The target is A-type ATP synthase subunit F from Thermoprotei.

Target sequence: MLRRIKKYGVAIIGDENLIIGFRLAGVKKVYEISKGSDEHELVRKYLKEALEDPKIGVIIMHEKYGKHVEDIVSEYKGKNIPIILYVPGIEGPMHPDVKEYYKQYVKKVIGFAVEF

Starting minibinder sequence: GYSYKKLAEILDEMAEYISSSPEERKAILKALKKKLKEMKKEAKKDGDPAFEFAAIAMLLAADRLEKIFKNQ

Modelled complex:
Amino acid sequence: MLRRIKKYGVAIIGDENLIIGFRLAGVKKVYEISKGSDEHELVRKYLKEALEDPKIGVIIMHEKYGKHVEDIVSEYKGKNIPIILYVPGIEGPMHPDVKEYYKQYVKKVIGFAVEF
Amino acid sequence: GYSYKKLAEILDEMAEYISSSPEERKAILKALKKKLKEMKKEAKKDGDPAFEFAAIAMLLAADRLEKIFKNQ
């Protein structure tokens, strides 16, 4: 597959461990939530910045930050782009039940209402 | 194990899918889903639930994007 000039790129919002991994892998648009920072304020600030960037189509966020941005994500679920994805960190998933994770993810992040 | 390089490559392909024209979408989506299914299978075999869950999240996102593009 030939690489094309892309309209959209990827942004990562994560803790030190997640960001170090993606930065070493060559991802340029990273937002690190540093230990000791105001987590609530920074996560919300960075998500809003990423959502306003017209070159970002995919936002990857450490799942532990979802609690800080439920209102923002809910407002955005009616839009097609950018999509917001929660991923576990290297410490493992916060909710190890795969079926429950699947249900919550479908309801919450990709803007699709599904009854289970 | 959790491979950030492999994840970054897959995420770049997801961004390419979002950027794609209607003519390109089917082939790019097929390649993307194949890579994600392989990632999920490998992560499950290795007992790496973080990597497995990341693959599941990305597969769900790909399915949602496909629906969005069909409704446009």

All structures and binding outcomes here are computed predictions, not experimental measurements.

The predicted effect of Y4N, E16W and P49M is that binding gets weaker. The binder's Y4, in helix 1, lies against target L18, G21, F22 and I90, whereas asparagine reaches only G21. E16W also gives up a salt bridge to target R4. Either loss may outweigh M49's added contact with target V98.

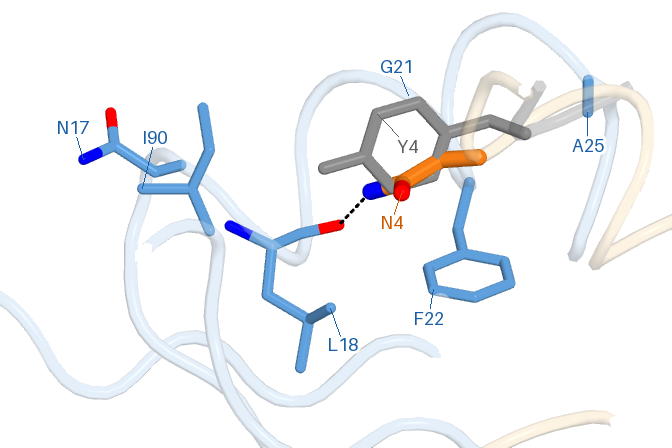
Y4N near target L18, G21, F22 and I90, with the old side chain gray, the new one orange and target residues blue. The close-ups each come from a single predicted structure, whose polar contacts are dashed; the discussion ignores those that don't recur across predictions.

If Y4V, I28F and F53Y are introduced, binding is expected to weaken. Valine misses target L18 and I90, and F28 only grazes target R4. In helix 3, Y53 trades target P93 and P96 for Y102. Lost hydrophobic packing is a plausible cause, though no single change can be blamed.

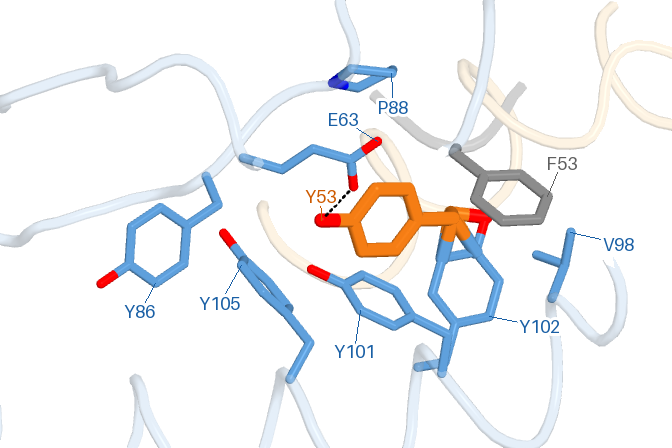
F53Y beside target P88, V98, Y101 and Y102.

With E16P and I68H, the binder is predicted to hold the target far less strongly. The candidate has no reliable pose. The changes replace the partners of target R4 and N80, and proline, lacking a backbone NH, may disrupt helix 1.

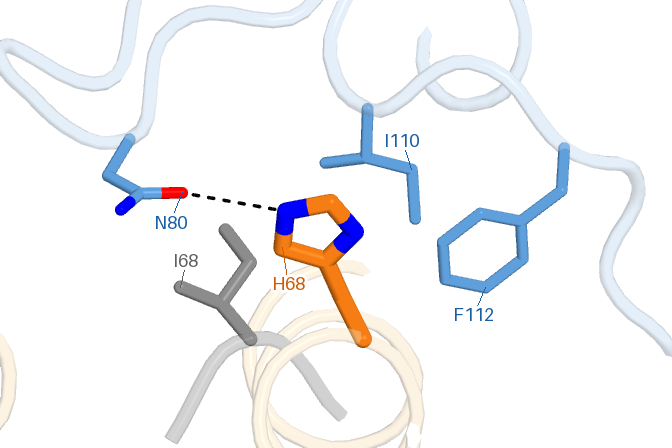
I68H near target N80, I110 and F112.

The modelled effect of A8G, E16D and R64E is much weaker binding, again with uncertain placement. Glycine and aspartate both form helices poorly and might loosen helix 1, while R64E reverses the charge of a side chain that rested on target I110.

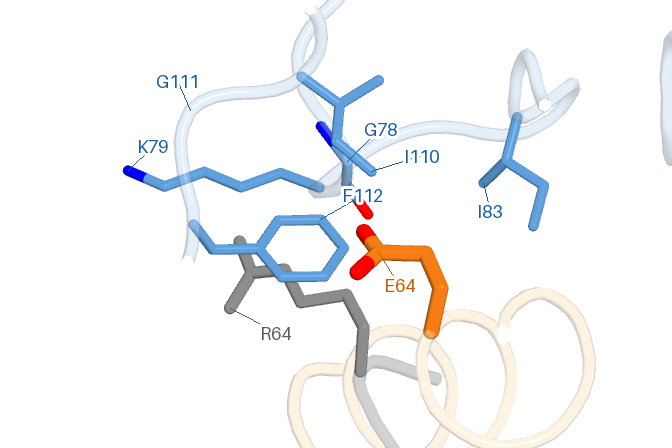
R64E near target K79, I83 and I110.

If Y4I and R64K go in, predicted binding weakens. Isoleucine keeps target G21 and F22 but loses L18 and I90, and K64 only brushes target I110. Being hydrophobic may not be enough to replace the tyrosine.

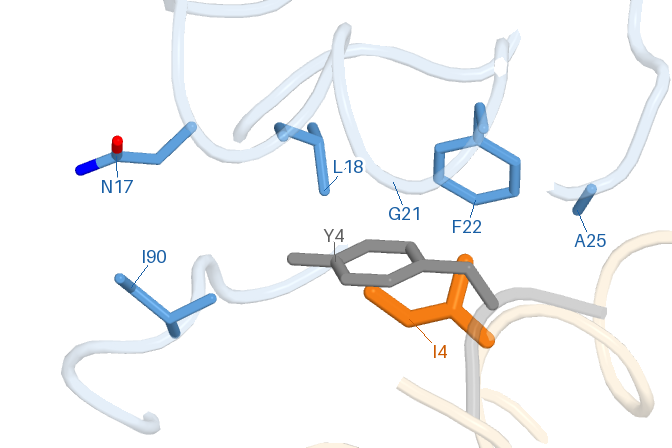
Y4I beside target L18, G21, F22 and I90.

With F53M, the binder is expected to bind about as strongly, so the starting design remains the baseline. Methionine retains target P88, P93, V98 and Y101, missing only P96. A flexible nonpolar chain can apparently stand in for the ring.

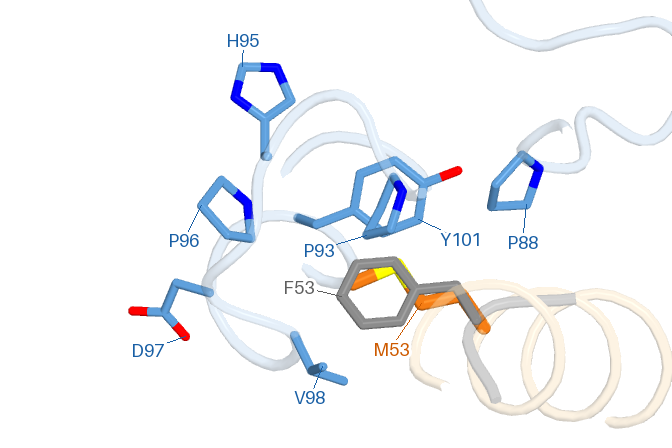
F53M among target P88, P93, V98 and Y101.

The computed effect of L60Y and A61I is far weaker binding, with no trustworthy pose. In the baseline, L60 meets target Y102, Y105 and V106, and A61 meets target L85. Enlarging both neighbours may overcrowd this face of helix 3.

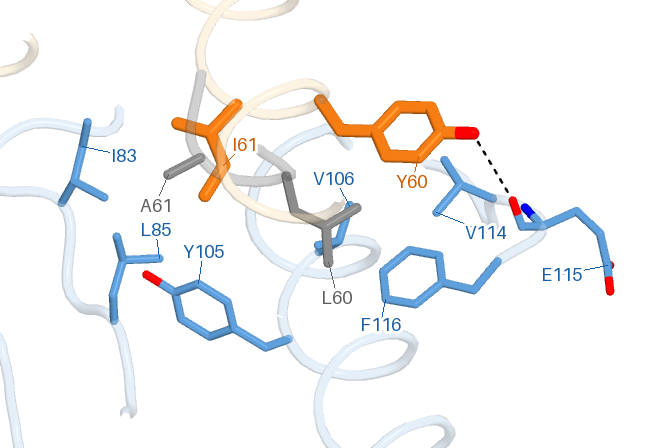
L60Y and A61I near target L85, Y105 and V106.

If Y4W and M14L are introduced, binding is predicted to weaken. Tryptophan touches the same target residues as tyrosine, and L14 still meets target V58, so the direct contacts explain little. Elsewhere, binder S19 loses its packing against target K6 and its hydrogen bond to K7's backbone.

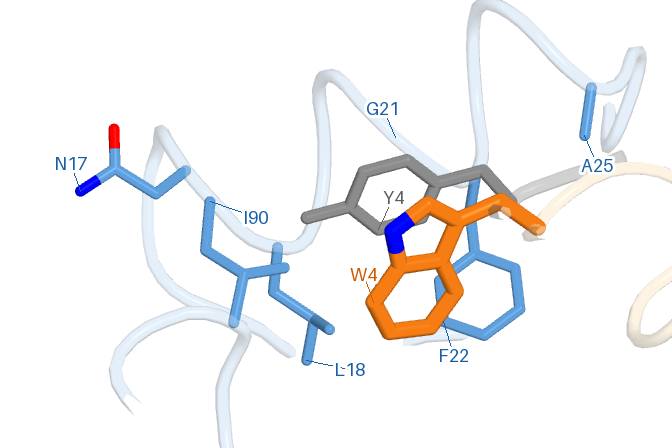
Y4W beside target L18, G21, F22 and I90.

Given A50T, the binder holds on about as strongly in the prediction, and the change is not kept. Where alanine skimmed a target loop, threonine presses against its P88 and hydrogen bonds to G89's backbone. Lost contacts with target V87 and I110 may cancel the gain.

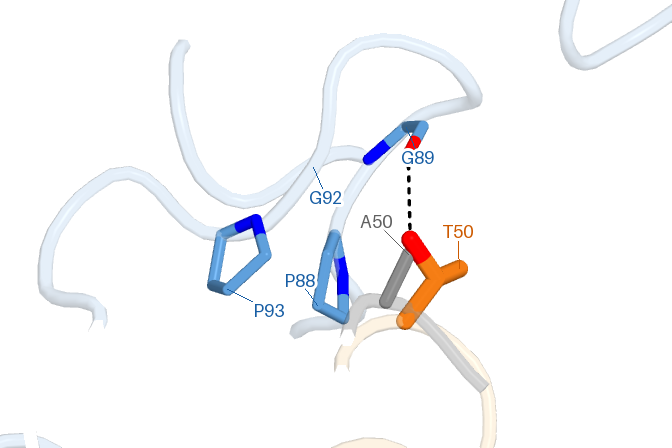
A50T beside target P88, G89, G92 and P93.

The expected effect of A54G is weaker binding. It removes the methyl group resting on target V87, and binder Y4 and F53 also lose some packing. Alanine probably both fills a small space and steadies helix 3.

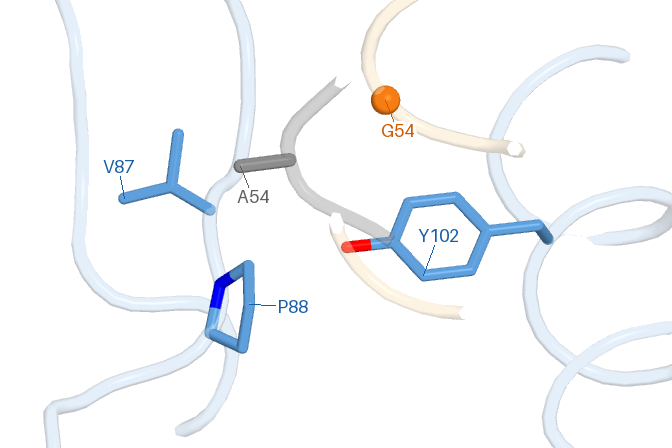
A54G near target V87, P88 and Y102.

If L11I and F53L are introduced, modelled binding weakens sharply. I11 keeps target V10, F22 and I60, but the pose shifts and L53 leaves the patch around target P88, P93 and V98 for Y102. Branched leucine may fit less well than phenylalanine or methionine, although L11I could contribute.

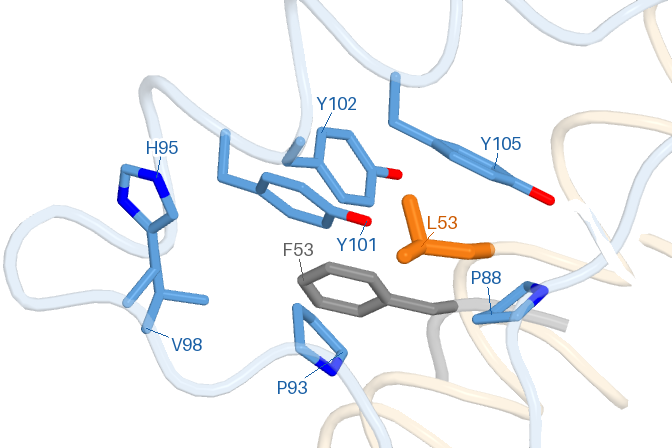
F53L near target P88, P93, V98 and Y102.

With Y2T and S19Y, the binder is predicted to bind far less strongly, and its position is uncertain. Y2 had no consistent target contact, but S19 hydrogen bonded to the backbone of target K7 and Y8. A bulky tyrosine probably cannot reproduce that close approach.

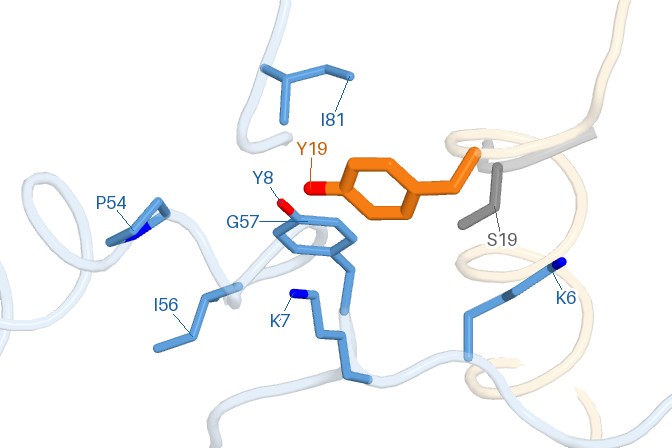
S19Y near target K6, K7 and Y8.

The predicted effect of M14D and E16Y is much weaker binding, without a dependable pose. Aspartate puts a charge where methionine covered target V58, and tyrosine cannot keep the salt bridge to target R4. Either could be costly.

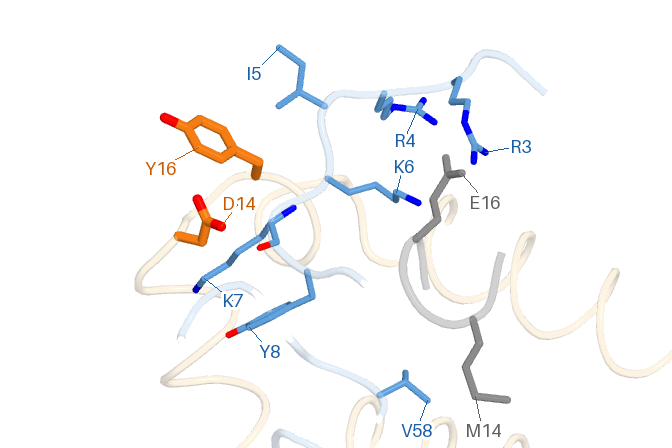
E16Y and M14D, laid onto the baseline's pose, near target R4, K6 and V58.

If L7V and L60M are introduced, binding is expected to improve, and this candidate becomes the baseline. V7 still touches target F22, while M60 keeps target Y102 and Y105 but loses V106. These contacts do not explain the gain, though flexible methionine may settle more easily against the tyrosines.

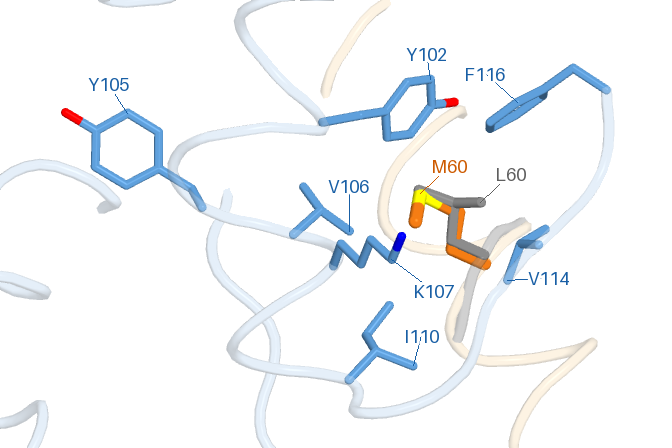
L60M beside target Y102, Y105 and V106.

With D12L added, the binder is predicted to bind more strongly, and the change carries forward. D12 paired with target K6 in the starting design, but in the baseline it merely brushes target V10. Leucine nestles against target V10, A25 and V27, a nonpolar patch that presumably suits it better than a charge. Binder Y4 also moves from target G21 and F22 to hydrogen bond with the backbone of P88 and G89.

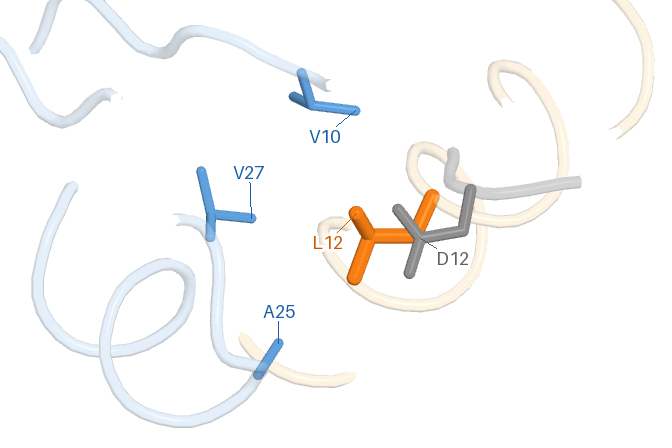
D12L beside target V10, A25 and V27.

The computed effect of L11F and F53R is far weaker binding. Yet F11 adds target V58, L85 and V87 to leucine's contacts, and R53 gains a salt bridge to target E63. The contacts alone do not explain this result. Crowding at binder position 11, or partly burying a charge at 53, might cost more than they return.

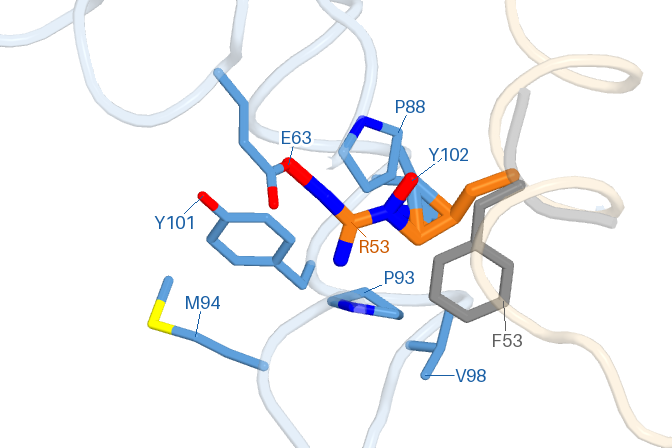
F53R near target E63, P88, V98 and Y101.

If S21F is introduced, predicted binding falls steeply, and no convincing pose emerges. This binder loop serine only grazes target R3 and I5, so a large ring may clash there or disturb the turn between helices.

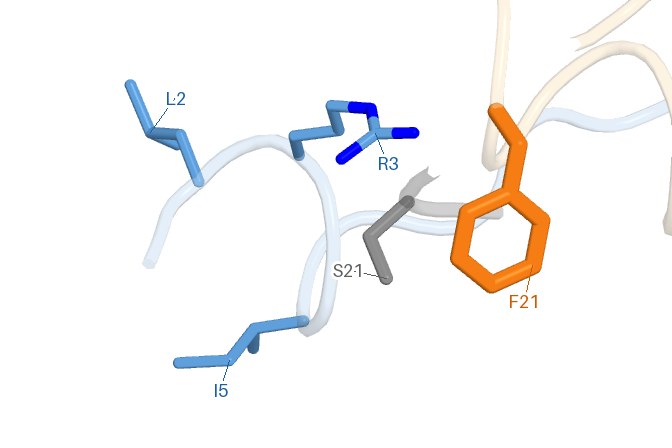
S21F near target L2, R3 and I5.

With E42R, A50T and A57K, the binder is expected to bind more strongly, and all three join the baseline. K57 replaces alanine's contact with target V106 with a hydrogen bond to the backbone of Y86, and binder Y4 gains one to the backbone of target I90. R42 makes no steady contact, and T50 skims the target as alanine did. Lysine is thus a plausible contributor, but no candidate isolates it.

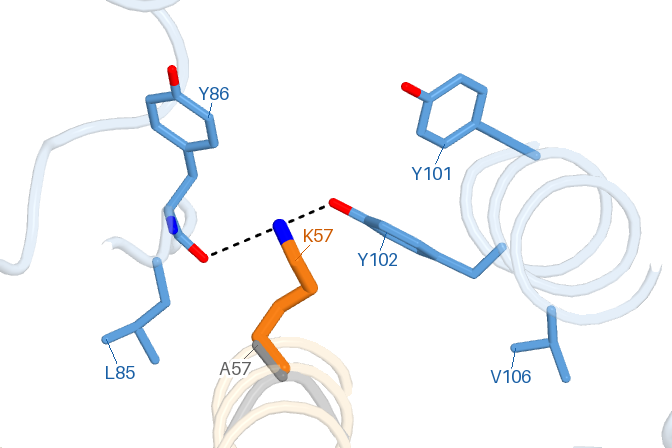
A57K near target Y86, Y102 and V106.

The modelled effect of A8G, E9K and L11A is that binding stays about the same, so the baseline stands. G8 draws back from target F22, and A11 keeps target V10 and I60 but loses F22 and L85. New packing by binder K9, Y4 and V7, against target A25, G21 and F22 respectively, may compensate.

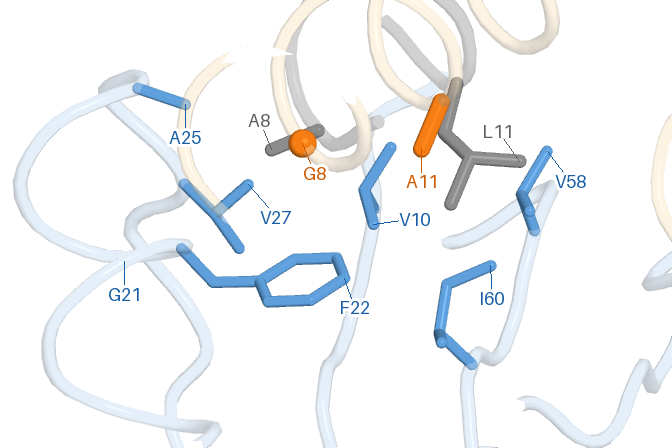
L11A and A8G near target V10, F22, A25 and I60.

The best design carries L7V, D12L, E42R, A50T, A57K and L60M. It is predicted to bind far better than the start, with a confidently modelled interface.

Final sequence: GYSYKKVAEILLEMAEYISSSPEERKAILKALKKKLKEMKKRAKKDGDPTFEFAAIKMLMAADRLEKIFKNQ

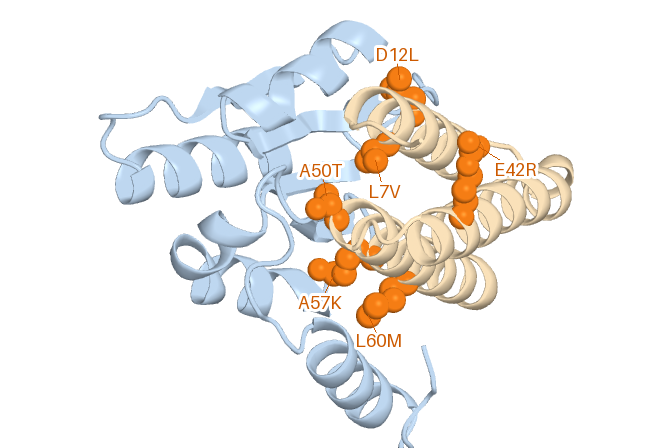
The final complex, with the target pale blue, the binder pale orange and side chains that differ from the start as orange spheres.

Against this target, the predictions favor nonpolar packing from helices 1 and 3, supported by hydrogen bonds to the target's backbone. In helix 1, the clearest gain is leucine at 12, covering target V10, A25 and V27. Tyrosine at 4 both packs and hydrogen bonds to the target's P88 to I90 loop, and every candidate replacing it fares worse, though each has other changes. Leucine at 11 covers target V10, F22 and I60, with alanine tolerated in one combination, and serine at 19 reaches the backbone of target Y8.

In helix 3, the predictions favor phenylalanine or methionine at 53 against target P88, P93 and V98, and alanine at 54 against V87. Lysine at 57, bonding to target Y86, and methionine at 60, against Y102 and Y105, each belong to a favorable combination.

The clearest things to avoid are glycine at binder position 54 and phenylalanine at 21. Combined changes also argue against extra bulk at 11, 19, 60 and 61, leucine or arginine at 53, a charge at 14, and replacing the glutamate at 16.